# Fitting a minibinder to RuvC

How do you grip a surface that is both greasy and charged? Our target is the crossover junction endodeoxyribonuclease RuvC from the Parcubacteria group, and its site mixes aromatic and aliphatic side chains with lysines and arginines. A binder has to cover the first kind while accommodating the second.

Here is the target: MRILGIDPGIAIVGWGLVEVSGRTLRCIDYGTIKTSKESLKDERLKTIAFSLNLLLEKMKPDVIAVEQLFFAKNRKTAITVAEARGVILATSSGWGELTEITPLQVKQFIAFSGRANKLKVGQMVQKILKLKEMPRPDDAADALAIASCVAFYRNKIRL

And here is our 63-residue starting binder: QQEELEKIAARFKYWFMLTYAEDNPEDERMQRYLSEAKEALENGGSYEELREIAEEFLEHLDQ

A model of the two together, with the target as the first chain:
């Protein structure tokens, strides 16, 4: 079974695809969708929808996991990310099981000690997926963490 | 709901230890951590106990 994790954003959308087989969790691929700050908001959202649809057609995930918003210091930034997230949810609808997960839930799964400060998400994702190098950029690492976390939160891993 | 999230997080930590131990059967110290975690789960041990075992496991893995 394939789980696509998505880290919403307007400038950068992270995505990561993992495969679950029994209790095995494997990274298939990861990356980002980038949009230009010089483009109008509607054009940026359209780019996200178009690029994500191409990814969905290529990957055909069984589960699509989208991270919920975390309230940032700047409310205008939060609104812009919410708009991008709405496009991501609408575009993903009908491709597989669409599910959501909170940033806190991802942190709790990734941080063994409950002290997220000890390890960066990318370092822990590298250990979980047994990657040769820490995944980059951070947005893609976050998306892989989302996908991995959903494997447990939605009981996809057999123990 | 927080208790449910802690249970799921504990299952993840146990999974991480289990899969590492399967890939590294010669690592006797890590096999002991796995045995402690299995015993805690079978005897109805607390999620805090499992977290503490997993914390020690991770610290030794980083050394």
């Amino acid at each position: 079974m394939r789980i696509l994790g998505i880290d919403p954003g307007i400038a950068i959308v992270g995505w990561g695809l993992v495969e679950v087989s029994g209790r095995t969790l494997r990274c298939i691929d990861y990356g980002t969708i980038k949009t230009s700050k010089e483009s109008l908001k509607d054009e940026r959202l359209k780019t996200i929808a178009f690029s994500l649809n191409l990814l969905l057609e290529k990957m055909k995930p069984d589960v699509i996991a989208v991270e919920q918003l975390f309230f940032a210091k700047n409310r205008k930034t939060a609104i812009t990310v919410a708009e991008a997230r709405g496009v991501i949810l609408a575009t993903s609808s009908g491709w597989g099981e669409l599910t959501e997960i909170t940033p806190l839930q991802v942190k709790q799964f990734i941080a063994f000690s409950g002290r997220a400060n000890k390890l960066k998400v990318g370092q822990m994702v590298q250990k979980i997926l047994k990657l040769k190098e820490m995944p980059r950029p951070d947005d893609a690492a976050d998306a892989l963490a989302i996908a991995s976390c959903v494997a447990f939160y939605r009981n996809k891993i057999r123990l | 709901q927080q208790e449910e999230l802690e249970k799921i997080a504990a299952r993840f930590k146990y999974w991480f230890m289990l899969t590492y131990a399967e890939d590294n059967p010669e690592d006797e110290r890590m096999q002991r951590y796995l045995s402690e975690a299995k015993e805690a789960l079978e005897n109805g041990g607390s999620y805090e106990e499992l977290r503490e075992i997993a914390e020690e496991f991770l610290e030794h893995l980083d050394q």

The binder faces the site with helices 1 and 3. In each round, a script makes substitutions in the best design so far, which we call the baseline. All the structures and effects come from computation, and none from experiment.

## Round 1: R11W+D23F+E55Y

In the R11W+D23F+E55Y variant, the binder's predicted hold on the target is much weaker. In the baseline, R11 lies against the target's L159, D23 forms a salt bridge with its K130, and E55 touches its S113. Three aromatics now replace three charges, and no reliable pose emerges. Phenylalanine cannot keep that salt bridge, but we can't separate the three effects.

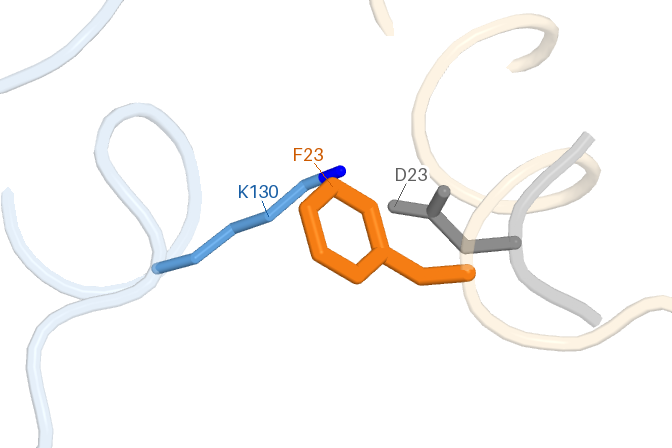
D23F near target K130, laid onto the baseline pose, with the old side chain gray, the new one orange and target residues blue. Throughout, dashed lines are the polar contacts of just the one model drawn; the text goes by what most predictions agree on, which may be fewer bonds.

## Round 2: D23E+Y47R+R51A

When you put D23E+Y47R+R51A into the binder, predicted affinity rises sharply. Glutamate, one carbon longer than aspartate, keeps the bridge to target K130 and also packs against it. Binder Y20 gains contact with target K127 and K130, including a hydrogen bond to the K127 backbone. On helix 3, neither R47 nor A51 makes steady contact. A better fit around those lysines may explain the gain, and this becomes our baseline.

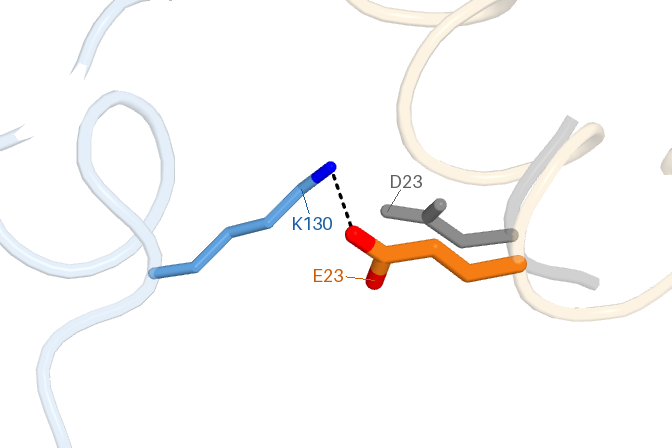
D23E beside target K130.

## Round 3: I8A+L18K+E59P

Modelled engagement of the target by the I8A+L18K+E59P variant wanes sharply. The smaller A8 keeps target Y153 but loses F152. Where L18 packed against target R23, lysine brings a like charge. Proline, a poor helix former, gives up E59's contact with target R115, and binder T19 and Y20 lose hydrogen bonds too. With so many suspects, we simply keep the baseline.

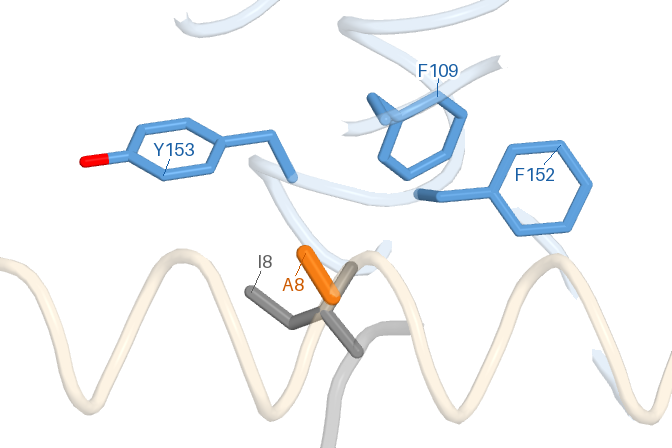
I8A with target F109, F152 and Y153.

## Round 4: I8L+L18Y+L58N

In the I8L+L18Y+L58N variant, the computed hold is far weaker, and the binder finds no dependable pose. I8 normally touches target F152 and Y153, L18 touches target R23, and L58 rests on target F112, R115 and A116. Putting polar asparagine against an aromatic ring is a plausible cost, though it isn't tested alone.

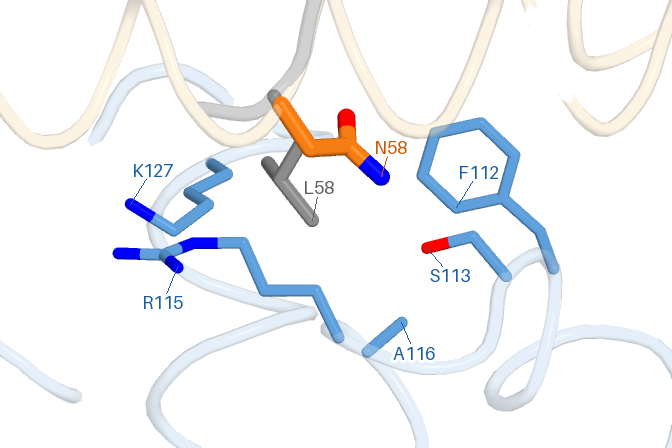
L58N laid onto the baseline pose, near target F112, R115 and A116.

## Round 5: L5F+K13I+E56K

With L5F+K13I+E56K in the binder, predicted affinity rises. Look at position 5 on helix 1: leucine reaches only target Y153, while phenylalanine also reaches Q108 and F109. I13 packs on target F112 as lysine did, now without a charge, and position 56 stays out of contact. The ring's wider coverage is an appealing explanation, but all three share the result and go into the new baseline.

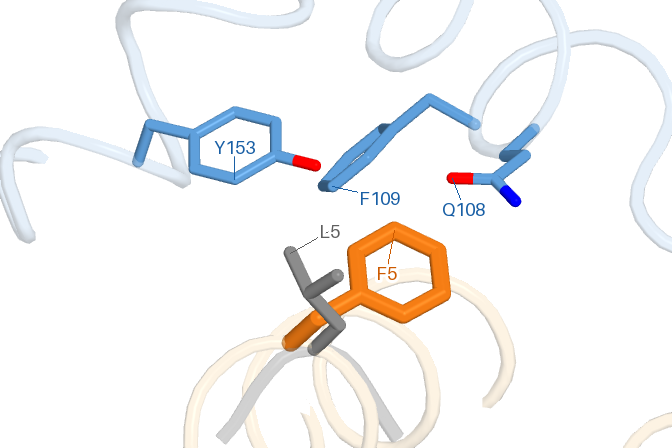
L5F with target Q108, F109 and Y153.

## Round 6: W15R+A54G+E55L

Predicted engagement by the W15R+A54G+E55L variant drops steeply, leaving no trustworthy pose. Consider what is replaced. W15 lies among the target's L25, I128, F152, I157 and L159, and hydrogen-bonds to its R23 backbone. A54 touches target F112, and E55 hydrogen-bonds to the target's S113–R115 loop. Arginine seems ill suited to W15's oily surroundings, but helix 3 changes too.

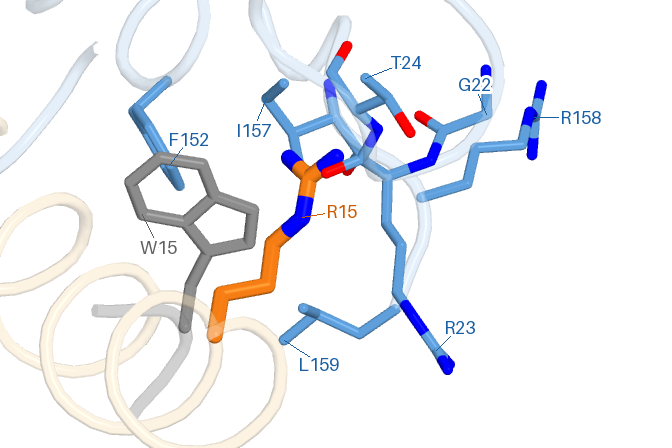
W15R laid onto the baseline pose, near target R23, F152, I157 and L159.

## Round 7: I8A+W15R

In the I8A+W15R variant, the modelled hold is much weaker. This time we have a pose to inspect. R15 keeps the backbone hydrogen bond but loses target L25, I128 and I157, and it sets a positive charge beside target R23. A8 also loses target F152. We can infer that the hydrogen bond is a poor substitute for hydrophobic packing.

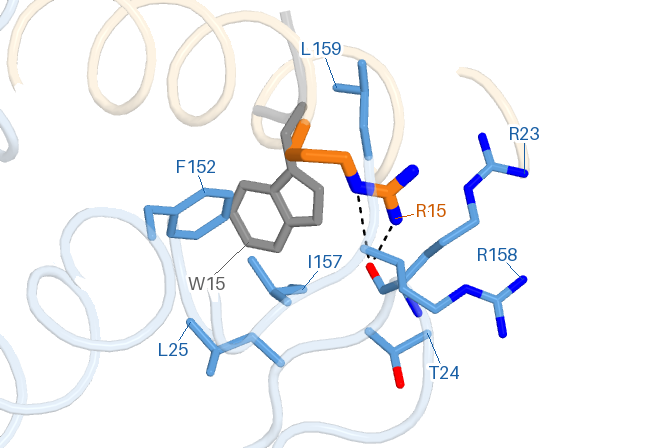
W15R with target R23, L25, F152, I157 and L159.

## Round 8: A54G+E55L

When you put A54G+E55L into the binder, computed affinity falls. Glycine only grazes target F112 and tends to loosen a helix. L55 trades glutamate's hydrogen bonds for packing on target F112 and N117, while binder Y20 loses its contacts. The baseline stays. Notice that round 6 is this variant plus W15R and fares worse still, which points to a cost from that arginine itself.

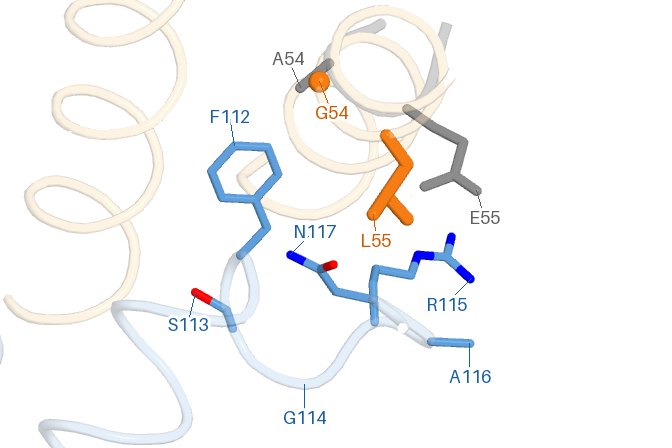
E55L and A54G along the target stretch from F112 to N117.

## Round 9: F12I+A54M+E55T

Engagement by the F12I+A54M+E55T variant is predicted to wane greatly. F12 spans target F109, F112, I128 and F152, and the smaller isoleucine misses I128. M54 touches target S113 instead of F112, and T55 keeps only a packing contact with target R115. Both helices appear to fit less well, although every new side chain still touches something.

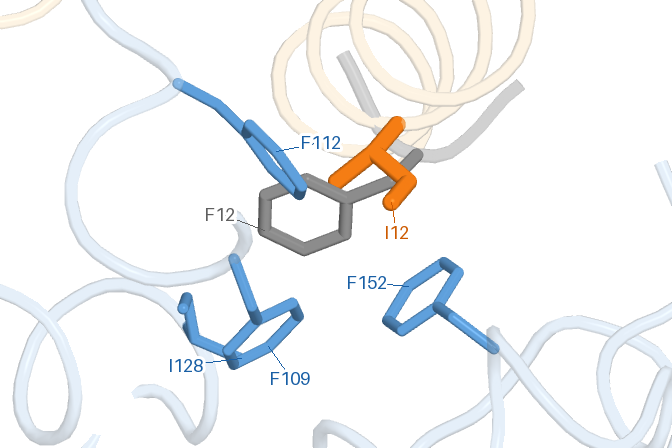
F12I among target F109, F112, I128 and F152.

## Round 10: F5L+W15F+D62Y

In the F5L+W15F+D62Y variant, the expected hold is far weaker, with no settled pose. Each substitution removes something: the ring that covers target Q108 and F109, the indole NH available to the target's R23 backbone, and the acid that pairs with target K127. We can't say which matters most.

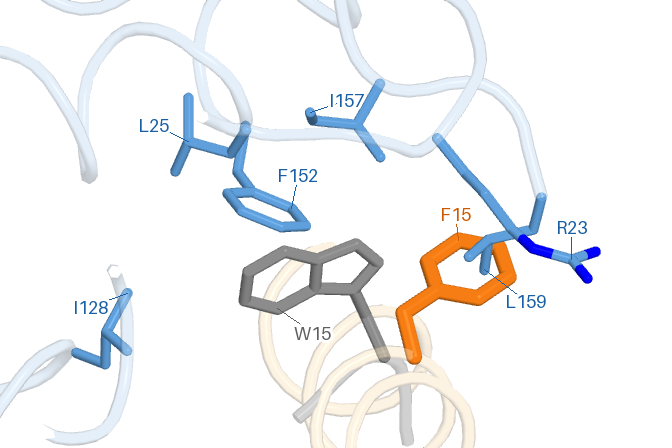
W15F laid onto the baseline pose, near target R23, L25, I128 and F152.

## Round 11: I13W+W15F+L18Y

Put I13W+W15F+L18Y into the binder, and predicted affinity falls a long way. F15 keeps most of tryptophan's neighbours but loses target I128 and the backbone hydrogen bond. W13 and Y18 add bulk without new partners, still touching only target F112 and R23, respectively. Binder E22 also loses its bridge to that arginine. Being aromatic may not be enough at position 15.

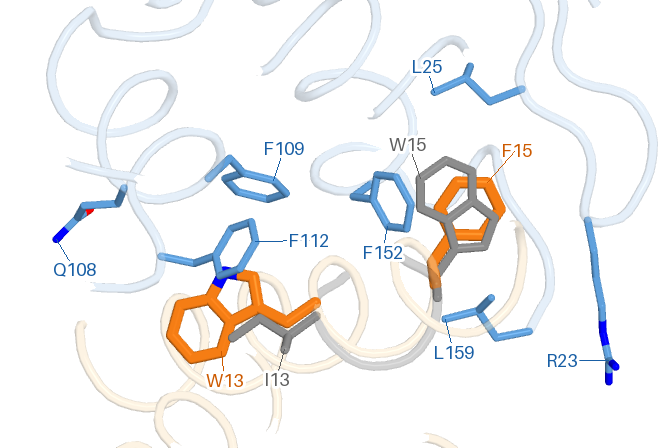
W15F and I13W with target R23, L25, F112 and F152.

## Round 12: R11K+F12K+Y20I

Computed engagement by the R11K+F12K+Y20I variant declines sharply, and its placement is uncertain. R11K looks conservative, but the arginine hydrogen-bonds to both target N155 and the I157 backbone. Isoleucine lacks the hydroxyl that Y20 can offer the target's K127 backbone. And F12K puts a charge where four hydrophobic target residues meet, probably an expensive move.

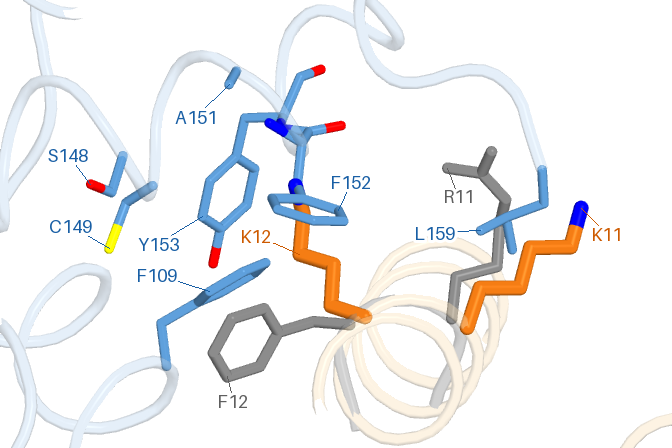
F12K and R11K laid onto the baseline pose, near target F109, F152 and L159.

## Round 13: F5L+E22A

In the F5L+E22A variant, the predicted hold is much weaker, again without a credible pose. We remove the ring lying on target Q108, F109 and Y153, along with the salt bridge to target R23. Earlier baselines dock with leucine at position 5, so the lost bridge or the combination may be responsible.

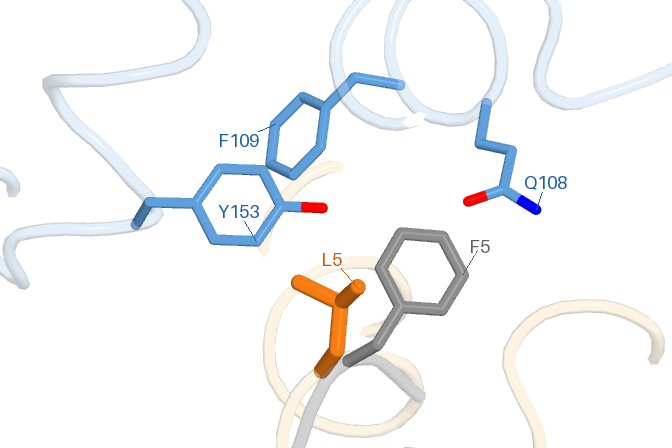
F5L laid onto the baseline pose, near target Q108, F109 and Y153.

## Round 14: I8A+E55L

When you put I8A+E55L into the binder, modelled affinity rises. A8 keeps only target Y153, but binder A9 now reaches target F109. L55 gives up the loop hydrogen bonds and packs on target A116 and N117. Meanwhile, binder R47 hydrogen-bonds to the target's F112 backbone and binder A51 packs on that residue, though other helix 3 contacts disappear.

This is our new baseline. Both substitutions have appeared in losing combinations, so their effect seems to depend on their company. Here they may let the helices settle differently.

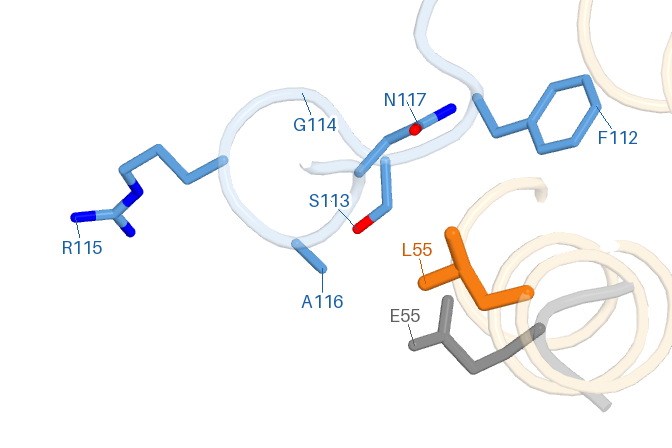
E55L along the target stretch from F112 to N117.

## Round 15: Q1S+W15R+T19D

Predicted engagement by the Q1S+W15R+T19D variant wanes severely, and no clear pose appears. Q1, at the binder's tip, only brushes target Y153. T19 bonds to target K130 through its backbone, which aspartate could in principle do too. That leaves the loss of tryptophan's packing as the likeliest cause.

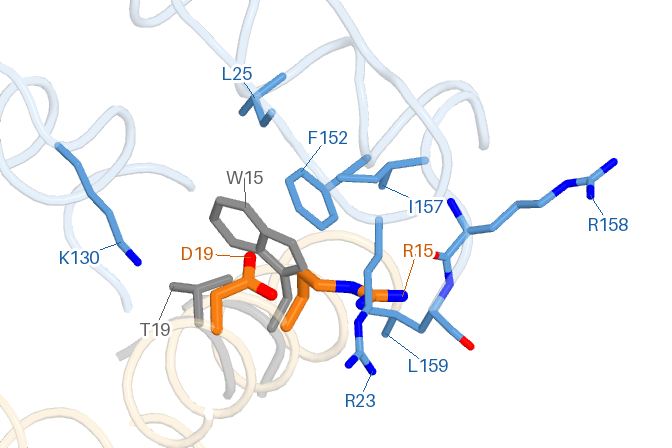
W15R and T19D laid onto the baseline pose, near target R23, K130 and F152.

## Round 16: Q1S+W15R

In the Q1S+W15R variant, the computed hold is also far weaker, and the pose remains unresolved. So keeping T19 brings no rescue. Since Q1 hardly meets the target, suspicion falls on the arginine in W15's hydrophobic seat.

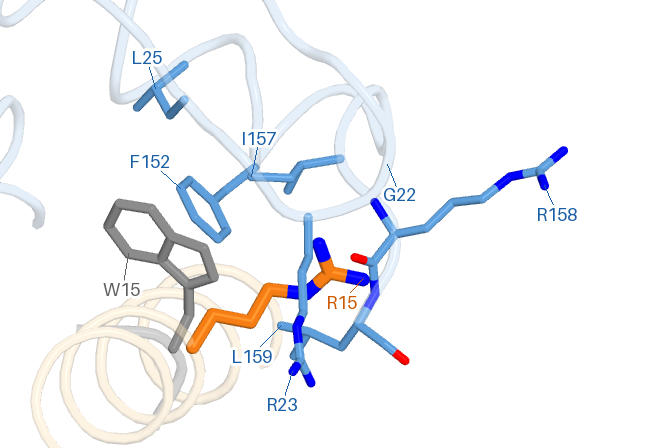
W15R laid onto the baseline pose, near target R23, L25, F152 and I157.

## Round 17: W15R+A54G

With W15R+A54G in the binder, expected affinity falls steeply. R15 retains the backbone hydrogen bond and packs on target R23 and F152, but loses L25, I128, I157 and L159. G54 scarcely reaches target F112, and binder T19 and Y20 lose their hydrogen bonds. The disturbance seems to spread along helix 1.

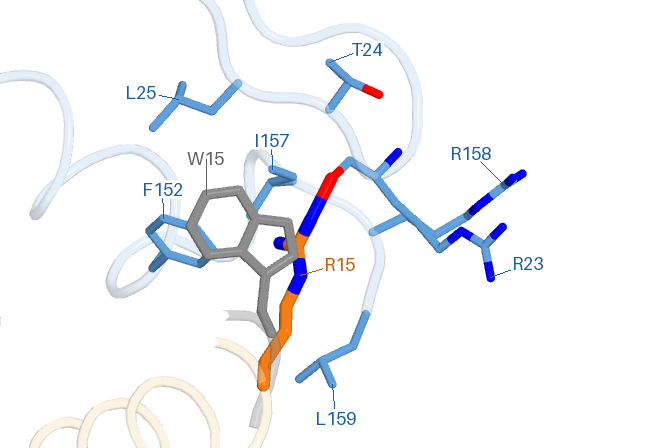
W15R with target R23, L25, F152, I157 and L159.

## Round 18: W15R+T19D

Modelled engagement by the W15R+T19D variant drops sharply, with no convincing pose. Keeping Q1 doesn't help, and neither does offering an acid near target K130. Whatever accompanies it, W15R comes with a large predicted loss, consistent with a hydrophobic patch left poorly covered.

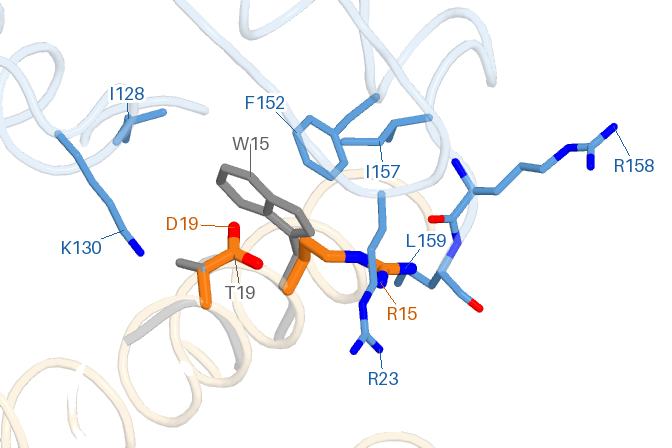
W15R and T19D laid onto the baseline pose, near target R23, I128, K130 and F152.

## Round 19: I13V+F16M+L58I

In the I13V+F16M+L58I variant, the predicted hold is much weaker, and the pose is unreliable. All three original residues touch target F112. F16 also meets target K127 and I128, while L58 meets target L119, M124 and K127. The replacements are all hydrophobic, so shape may be the issue: one shortens, one loses its ring, and one moves its branch.

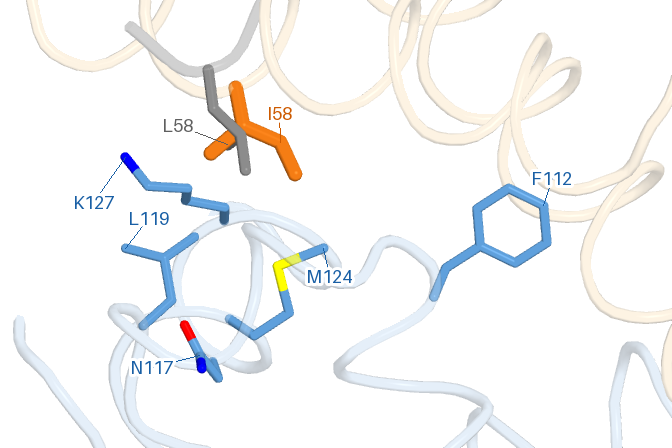
L58I with target F112, L119, M124 and K127.

## What this target wants

The best design comes from round 14. It carries L5F+I8A+K13I+D23E+Y47R+R51A+E55L+E56K, has a confidently modelled interface, and is predicted to bind far better than the start.

Here is its sequence: QQEEFEKAAARFIYWFMLTYAEENPEDERMQRYLSEAKEALENGGSREELAEIALKFLEHLDQ

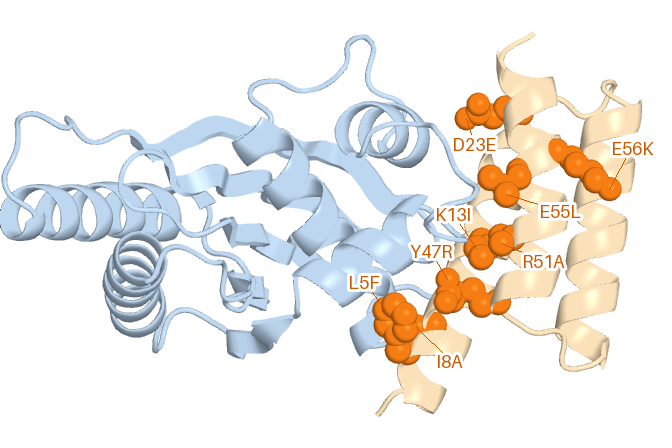
The final complex, with the target pale blue, the binder pale orange and side chains that differ from the start as orange spheres.

The predictions favor an aromatic spine on helix 1. Binder F5 covers target F109 and Y153, while F12 and F16 span the space between target F112 and I128. Position 15 most clearly wants tryptophan, which supplies both broad packing and a backbone hydrogen bond. Around target F112, the models favor binder I13, A51, A54 and L58. Alanine at position 8 and leucine at 55 are favored as a pair.

At the rim, the favored design meets the target's bases with acids: binder E22 with target R23, E23 with target K130, and D62 with target K127. Binder R11, Y20 and R47 add hydrogen bonds to the target backbone.

As most evidence comes from combined substitutions, the cautions are inferences. The predictions argue against charges at binder positions 12 and 15, a positive charge facing target R23, glycine or proline in helix 3, and removal of the rim's acids. Even among hydrophobic side chains, they favor the shapes that already fit.